The target was an S-adenosyl-L-methionine-dependent methyltransferase from Armillaria, possibly a single domain of the full protein. The site was a mostly helical surface, and the binder was an antibody Fv.

Target sequence: MDSIDFARLVLEQLHFAPPTTSLFDKTALGNMEILELGAGTGLLSIALSTWVKNYTVTDIHEILPLLEKNILLNYAGSTDTTNISIAELDWLSLHATPAKQRSRLFQFPAVDLVFVVDCIYHPSLMPALVDTIDYLSTPGRTTVTVVVELRDEDAVRVFLELWLGTPDWEIWRIGRSNGLPRPYVIWVGRKVDGGNRQGSDYEGKA

Starting Fv: VH: EVQLVESGGGLVQPGGSLRLSCAASGFTININIMSWVRQAPGKGLEWVATIVGYGSRTYYLDSVKGRFTISRDSSKNTLYLQMNSLRAEDTAVYYCAPITAAPFDYWGQGTLVTVSS VL: DIQMTQSPSSLSASVGDRVTITCKASQNIDKFLAWYQQKPGKAPKTLIYLASNLQTGVPSRFSGSGSGTDFTLTISSLQPEDFATYFCLQVYSLRATFGQGTKVEIK

This is the structural model for those sequences.
């Protein structure tokens, strides 16, 4: 349900909203590489496919057949979905993998946008989700959009505490007037370049 | 490679205090949910305390609440358990570990605490 | 707090036997349950996470099932290295809780 509501908001903004109130810059979308965590049915990717350069949907192995089916059905229904790629990404597997092995085992293109829609529902999953967000994000490039329905305050608070504790992120909350029909909150985060100077090159200096 | 190394255990009289440390390398404690787990000799595993991230949220086993304090020092990537007013039933091997849904096998070797007259 | 009731507390079995260990949660914990193996003098090792997912490097004779309140660990054909104590752990809550353990001994 959250992905349907968010997809409708985005489509309404792309067709009707003035630039000063839109979540996204229409003219920039055409050059963007997008990745979605926990894509579920793939609805958001199908809604956005004609506006973006490439869209990678990810979920656990058990969900991939549903994504494939829905993307194929919409191609047959004259929505151009040929720029949608499907990939397996299990947050827990990534989180349990030592950092030096991740670049070999979890290979994804550098992306401009990461969508995290309706993914925050159990506190025990949040370290893995934050770690995955951080892994996928390129400093100075990647923006992450998180859409949450305010139903589970414990999971949301754990997620934010962990994300805010992660080095080299700037995080904003989008105001209450986000246009969604339910009590949703949107956070936007951008990974900044500061973390790359932590090291021996400048011992004890910024 | 991930290492978790517990230290600070020892023999202490009832009512005494000890501070346990868990030094982490290859693993960042600030972006994880970290816990202390204990095991009395010949007994099962018992969760003791949990800290989330940089520490605004902590949780304790009822029998240790008010006596034990979980904390961390992010500059040293080290987890602590301050144990006060120790009782004989606190005698155990104490482990630190990230206790989450993730299938970590990151446990230290444990540190033995013995509370005895 | 969520109580985990594990049974049996101990069992004796022969190599090749099928072994079943159960855990019951005092409330619905969805699939947020792990199974651990512990040998004397060692730290626990993960066998199963999220009720049914086999940890890397764990032999396929181990399997986990269940959701909600009732969970099962099965060893399809017990091997000599499987004589150990087994624990379930719920991670649904930040106040995690263990079952009391099941000691599997050679008959």
């Amino acid at each position: 349900m959250d992905s349907i509501d968010f997809a409708r908001l985005v489509l309404e903004q792309l067709h009707f909203a003035p630039p000063t109130t839109s979540l996204f810059d229409k003219t920039a979308l055409g050059n963007m590489e997008i990745l979605e965590l926990g894509a579920g049915t793939g609805l958001l990717s199908i809604a956005l496919s004609t506006w973006v350069k490439n869209y990678t949907v990810t979920d656990i192995h058990e969900i991939l057949p549903l994504l494939e089916k829905n993307i194929l059905l919409n191609y047959a229904g004259s929505t151009d979905t040929t720029n949608i790629s499907i990939a397996e990404l299990d947050w827990l597997s990534l989180h349990a993998t030592p950092a030096k092995q991740r670049s070999r085992l979890f290979q994804f293109p550098a992306v401009d946008l990461v969508f995290v829609v309706d993914c925050i529902y159990h506190p025990s999953l949040m370290p893995a989700l934050v770690d995955t967000i951080d892994y996928l994000s390129t400093p100075g490039r990647t923006t992450v959009t998180v859409v949450v329905e305010l139903r589970d305050e414990d999971a949301v608070r754990v997620f934010l505490e962990l994300w805010l504790g992660t080095p080299d992120w700037e995080i904003w909350r989008i105001g209450r007037s986000n246009g969604l029909p339910r009590p949703y909150v949107i956070w936007v985060g951008r990974k900044v370049d500061g973390g790359n100077r932590q090291g021996s090159d400048y011992e004890g200096k910024a | 490679e991930v290492q978790l190394v517990e230290s600070g255990g020892g023999l202490v009289q009832p009512g005494g205090s000890l501070r346990l440390s868990c030094a982490a390398s290859g693993f960042t404690i600030n972006i994880n949910i970290m816990s202390w787990v204990r095991q009395a000799p010949g007994k099962g595993l018992e969760w003791v305390a949990t800290i989330v991230g940089y520490g605004s949220r902590t949780y304790y086993l009822d029998s240790v609440k008010g006596r034990f304090t979980i904390s961390r020092d992010s500059s040293k990537n080290t987890l602590y358990l301050q144990m006060n007013s120790l009782r004989a039933e606190d005698t155990a091997v104490y482990y630190c570990a990230p206790i989450t849904a993730a299938p970590f096998d990151y446990w230290g070797q444990g540190t033995l605490v013995t509370v005895s007259s | 707090d969520i109580q985990m009731t594990q049974s049996p507390s101990s069992l004796s079995a022969s190599v090749g036997d099928r072994v079943t260990i159960t855990c019951k949660a005092s409330q619905n914990i969805d699939k947020f349950l792990a199974w651990y193996q512990q040998k004397p003098g060692k730290a626990p090792k993960t066998l199963i996470y999220l009720a049914s997912n086999l940890q890397t490097g764990v032999p396929s004779r181990f399997s986990g099932s269940g959701s909600g309140t009732d969970f099962t660990l099965t060893i399809s054909s017990l091997q000599p290295e499987d004589f150990a104590t087994y624990f379930c752990l719920q991670v649904y809550s930040l106040r995690a809780t263990f079952g009391q353990g099941t000691k599997v001994e050679i008959k």

The site took in L92, H95 and A96, the stretch from H122 to D134, and the region from R157 to P167. Target residues are written bare, while binder residues carry H: (heavy chain) or L: (light chain) and are numbered sequentially along each chain. All structures, and every rise or fall in binding, came from computation and were never checked by experiment.

Step 1 made H:N30S, L:D30S, L:L50W and L:Y92M in the starting design. H:N30 had grazed L162 and L:D30 had grazed H122, while L:L50 rested on L92 and L:Y92 on H122. The result was a large predicted loss. The variant could not be placed reliably, so no contacts explained it, though tryptophan may have been too bulky beside L92.

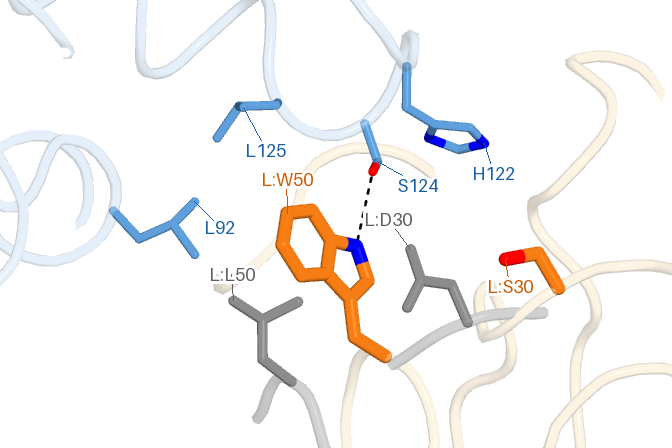
L:L50W and L:D30S near L92, H122, S124 and L125, with old side chains gray, new ones orange and target residues blue. In every panel, a dashed line is a polar contact in that particular model; the text counts only contacts that most of the models share.

Step 2, again from the start, combined H:Y54K and H:R57D in CDR-H2. The tyrosine had lain against E161 and G165, and the arginine against the like-charged R157. Predicted affinity increased, and this became the best design so far. H:D57 formed a salt bridge with R157, and H:K54 made a backbone hydrogen bond to E161. Turning repulsion into attraction probably helped, although the edits were not tested separately.

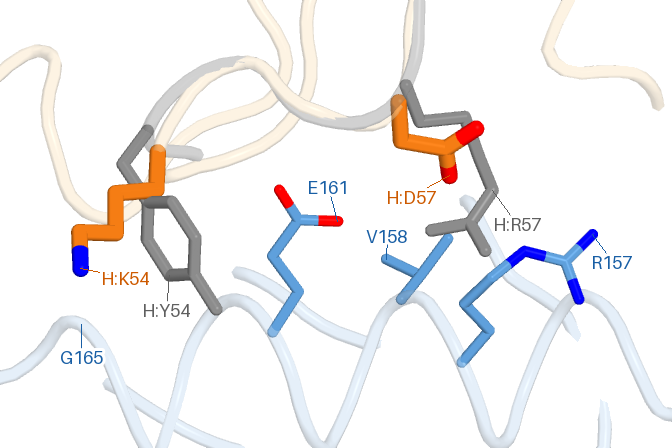
H:R57D and H:Y54K beside R157, V158, E161 and G165.

Step 3 tried H:G53R, H:A101H, H:A102F and L:F32T. H:G53 had brushed E161 and L162, and H:A102 had brushed L92 and H95. H:A101 touched L92 and hydrogen-bonded to S124 through the backbone, and L:F32 covered H122 and L125. The variant was a far poorer predicted binder, with no dependable binding mode. Enlarging small residues may have crowded the interface, and losing the phenylalanine could have added to the cost.

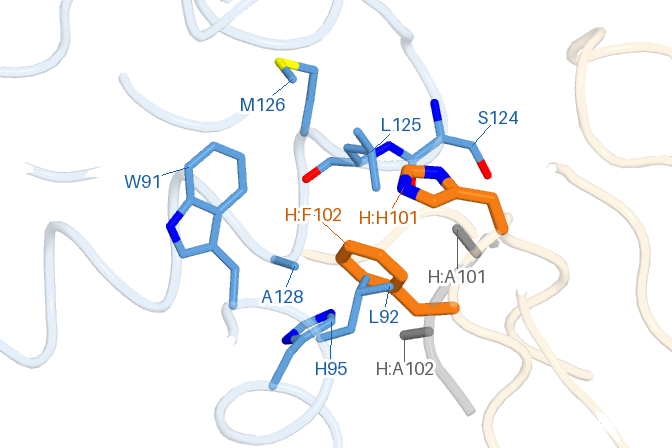
H:A101H and H:A102F laid onto the earlier design's pose, near L92, H95, S124 and L125.

Step 4 paired H:D57W, at the salt bridge with R157, with L:V91I, whose valine had a backbone hydrogen bond to S124. It underperformed the step 2 design in silico. The tryptophan lay against R157 and E161, and the isoleucine kept the hydrogen bond while leaning on S124. The extra surface apparently did not repay the lost charge pair.

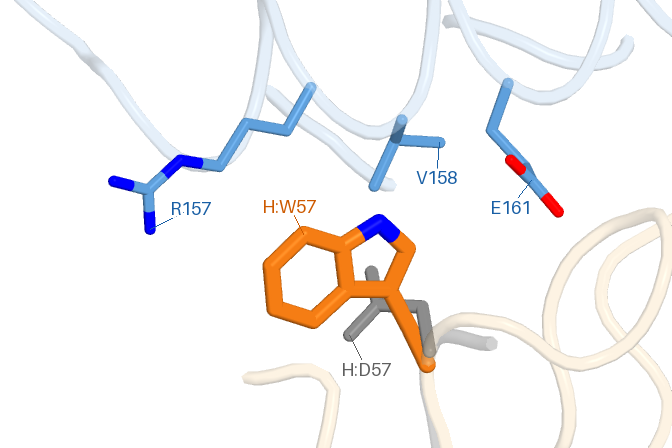
H:D57W next to R157, V158 and E161.

In step 5, H:N32F replaced a hydrogen-bond partner of H95, and H:V52M replaced a valine nestled against V158, E161 and L162. Predicted affinity fell sharply, and the modelled complex was too uncertain to read. Phenylalanine could not supply the asparagine's side-chain hydrogen bond, and methionine may have been too long for its space.

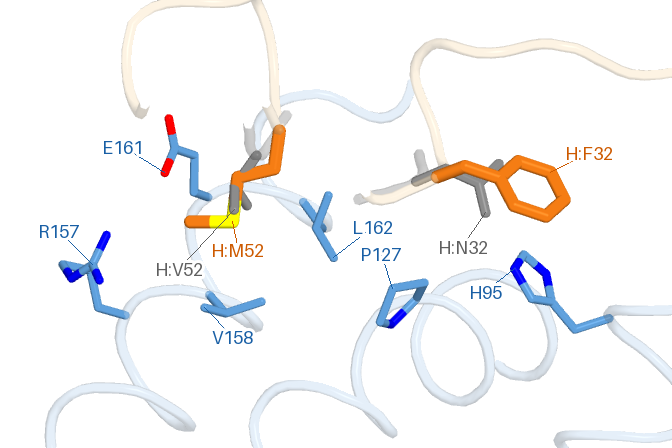
H:V52M and H:N32F among H95, P127, V158, E161 and L162.

Step 6 introduced H:G55K and L:L94V. The glycine had made a backbone hydrogen bond to E161, and the leucine had bridged P123 and V158. This design was expected to be a much weaker binder. H:K55 kept the bond and lay along E161, but H:K54 and H:S56 lost their hydrogen bonds to that residue. L:V94 only skimmed P123 and V158. A disturbed loop and a shortened hydrophobic contact were both plausible causes.

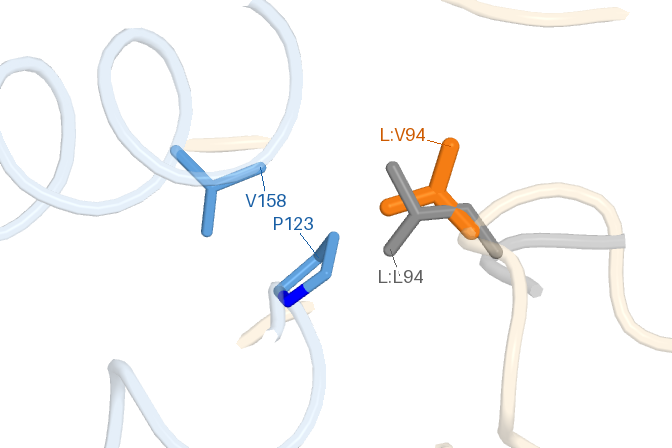
L:L94V facing P123 and V158.

Step 7 made H:I31N and H:I33F in CDR-H1. H:I31 had been loosely near P127, D131, L162 and T166, while H:I33 sat on P127 and V158. Predicted binding was essentially unchanged, and the step 2 design was kept. H:N31 remained peripheral, H:F33 also reached P123 and S124, and H:A102 settled against L92 and H95. H:K54 lost its bond to E161, so gains and losses may have cancelled.

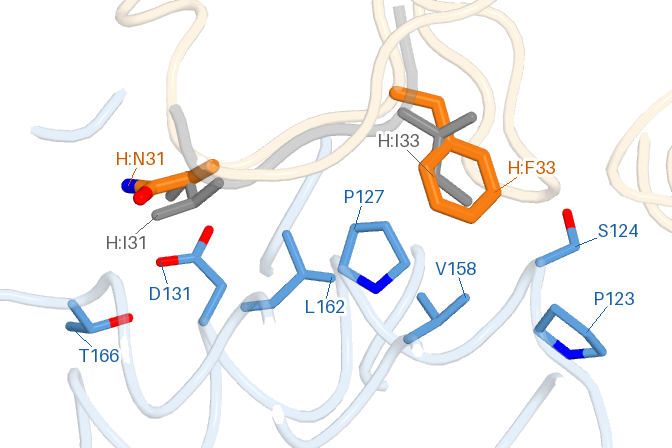
H:I33F and H:I31N near P123, S124, P127, D131 and V158.

Step 8 brought together H:V52I, H:T100S, H:A102S and L:Y92D. H:V52 had contacted V158, E161 and L162, and L:Y92 had rested on H122. H:T100 had been only lightly in touch with S124 and P127, as had H:A102 with L92 and H95. The variant outperformed the step 2 design in silico, and all four edits were carried forward. H:I52 sat on V158 and L162, H:S100 fitted against S124, H:S102 hydrogen-bonded to H95, and L:D92 did so to H122. H:N30 and H:I31 gained contact with G165 and V130 respectively, while H:S56 lost its bond to E161 and H:A101 its contact with L92. Histidine can donate or accept hydrogen bonds, so giving H95 and H122 polar partners was a likely contributor.

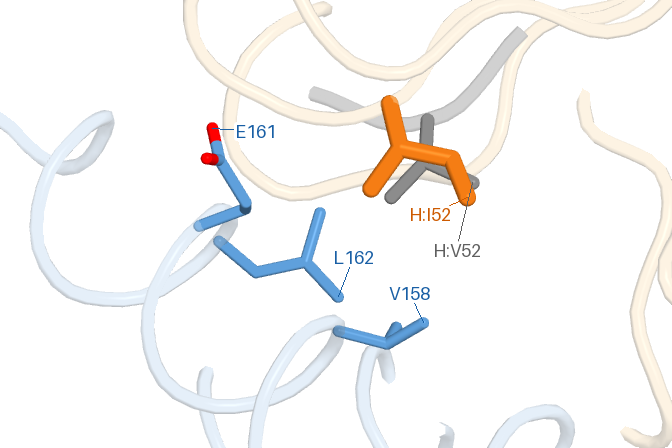
H:V52I beside V158, E161 and L162.

Step 9 made H:I31M, where isoleucine had touched V130 and D131, and L:D92Q, where aspartate had hydrogen-bonded to H122. This was a predicted gain and became the best design so far. H:M31 stretched across D131, D134 and T166, and L:Q92 preserved the bonding to H122. The reach of a long, flexible side chain may have helped, though the glutamine's share was unknown.

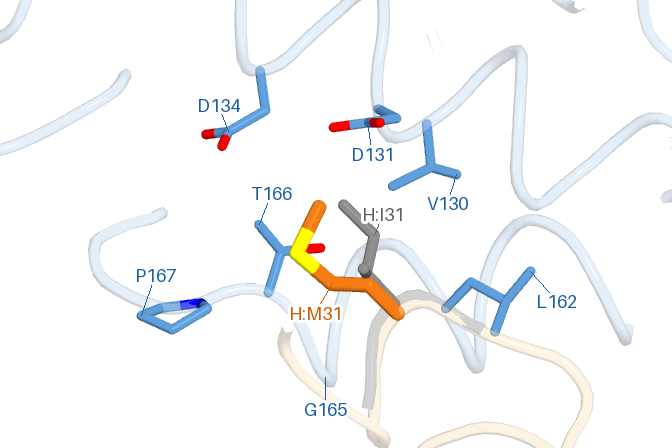
H:I31M with V130, D131, D134 and T166.

Step 10 tried H:M31Y, H:D57E, H:S102Y and L:V91I. The old residues had, in that order, lain across D131, D134 and T166, paired with R157, bonded to H95, and made a backbone bond to S124. Predicted affinity decreased greatly, and no trustworthy complex emerged. Every edit added bulk, and tyrosine in place of the small H:S102 was one possible source of crowding.

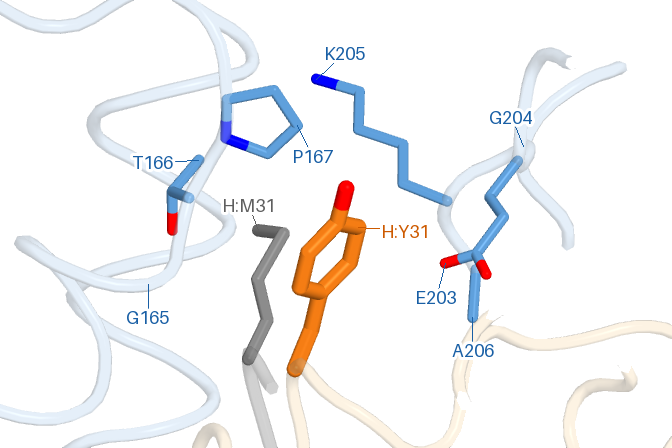
H:M31Y near G165, T166 and P167.

Step 11 combined H:I52Q, H:G53N, H:G55P and L:V91I. H:I52 had covered V158 and L162, H:G53 had grazed E161 and L162, H:G55 had no lasting contact, and L:V91 bonded to S124. The design underperformed badly in silico, and its position on the target was unresolved. Glutamine put a polar group at a hydrophobic spot, and replacing both glycines may have denied CDR-H2 its shape.

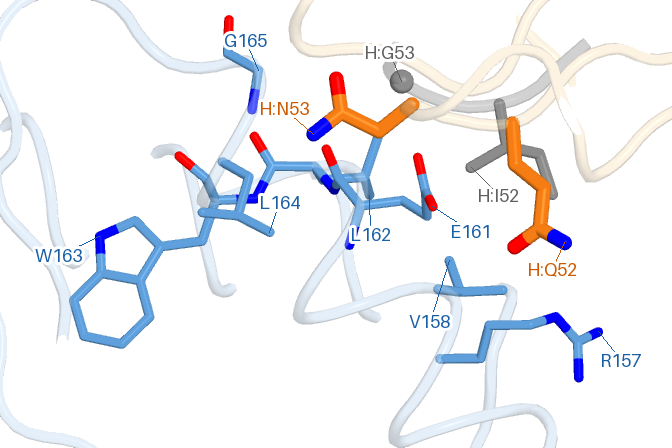
H:I52Q and H:G53N laid onto the earlier design's pose, near V158, E161 and L162.

Step 12 made H:M31K, H:I33L, H:D57R and L:Q92N. Beforehand, these positions had met the D131, D134 and T166 patch, P127, R157 and H122, respectively. The variant was a poorer predicted binder than the step 9 design. H:K31 formed salt bridges with D131 and D134, while H:L33 and L:N92 kept their partners. H:R57 paired with D154 but again put positive charge beside R157. H:Y59 lost its hydrogen bond to R157, and H:S100 its contact with S124. The restored repulsion and lost contacts may have outweighed the new salt bridges.

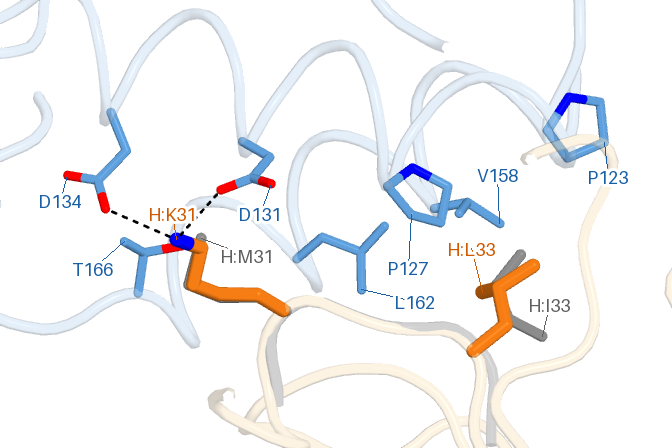
H:M31K and H:I33L near P127, D131, D134 and T166.

Step 13 paired H:G53K, at the glycine skirting E161 and L162, with H:Y59Q, at the tyrosine bonded to R157. A large predicted loss followed. H:K53 lay against E161 without a salt bridge, H:Q59 hardly reached R157, and H:F104 came away from A96. The lost hydrogen bond or a lack of room at H:G53 could have been responsible.

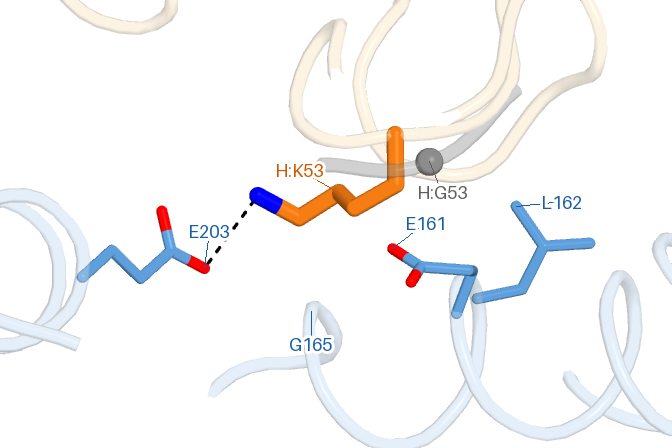
H:G53K beside E161, L162 and G165.

Step 14 made L:Y49F, at a framework tyrosine resting on L92, and L:L94G, at the leucine spanning P123 and V158. The variant was expected to be a far weaker binder. L:F49 kept only a faint touch on L92, and L:G94 had no steady contact. The Fv shifted, and H:S100 and H:A101 lost their hold on S124. Together with step 6, this suggested that the leucine helped seat the Fv, although neither step isolated it.

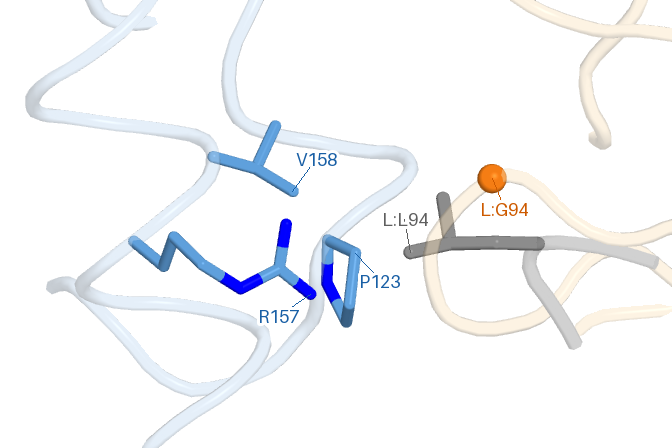
L:L94G opposite P123, R157 and V158.

The step 9 design was the best overall, a much better predicted binder than the start, with a confidently modelled interface. It carried H:I31M, H:V52I, H:Y54K, H:R57D, H:T100S, H:A102S and L:Y92Q.

Final Fv: VH: EVQLVESGGGLVQPGGSLRLSCAASGFTINMNIMSWVRQAPGKGLEWVATIIGKGSDTYYLDSVKGRFTISRDSSKNTLYLQMNSLRAEDTAVYYCAPISASPFDYWGQGTLVTVSS VL: DIQMTQSPSSLSASVGDRVTITCKASQNIDKFLAWYQQKPGKAPKTLIYLASNLQTGVPSRFSGSGSGTDFTLTISSLQPEDFATYFCLQVQSLRATFGQGTKVEIK

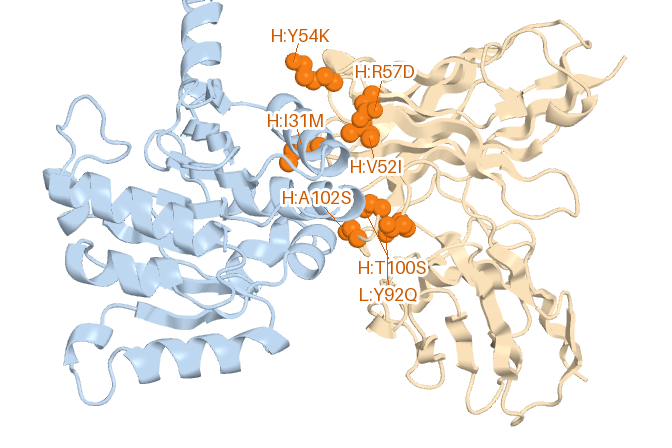
The final complex, with the target pale blue, the binder pale orange and side chains that differ from the start as orange spheres.

For this target, the predictions favored an acidic H:D57 and a hydrogen-bonding H:Y59 facing R157, with H:K54 and H:S56 bonding to E161. They favored polar partners for the histidines: H:N32 and H:S102 for H95, and L:Q92 for H122. Small H:S100 and H:A101 suited S124, which also took backbone bonds from H:A101 and L:V91. Aliphatic side chains suited the rest of the centre, with H:I52 on V158 and L162, H:I33 on P127, and L:L94 on P123 and V158, while the flexible H:M31 reached D131, D134 and T166. H:P103, H:F104, L:Y49 and L:L50 covered the L92 to A96 patch, and L:F32 covered H122 and L125.

The predictions disfavored variants that put arginine or tryptophan in place of H:D57, replaced H:G53 or H:G55, shortened L:L94, or placed large aromatics at H:A101 or H:S102. Because edits always came in groups, each of these preferences remained an inference.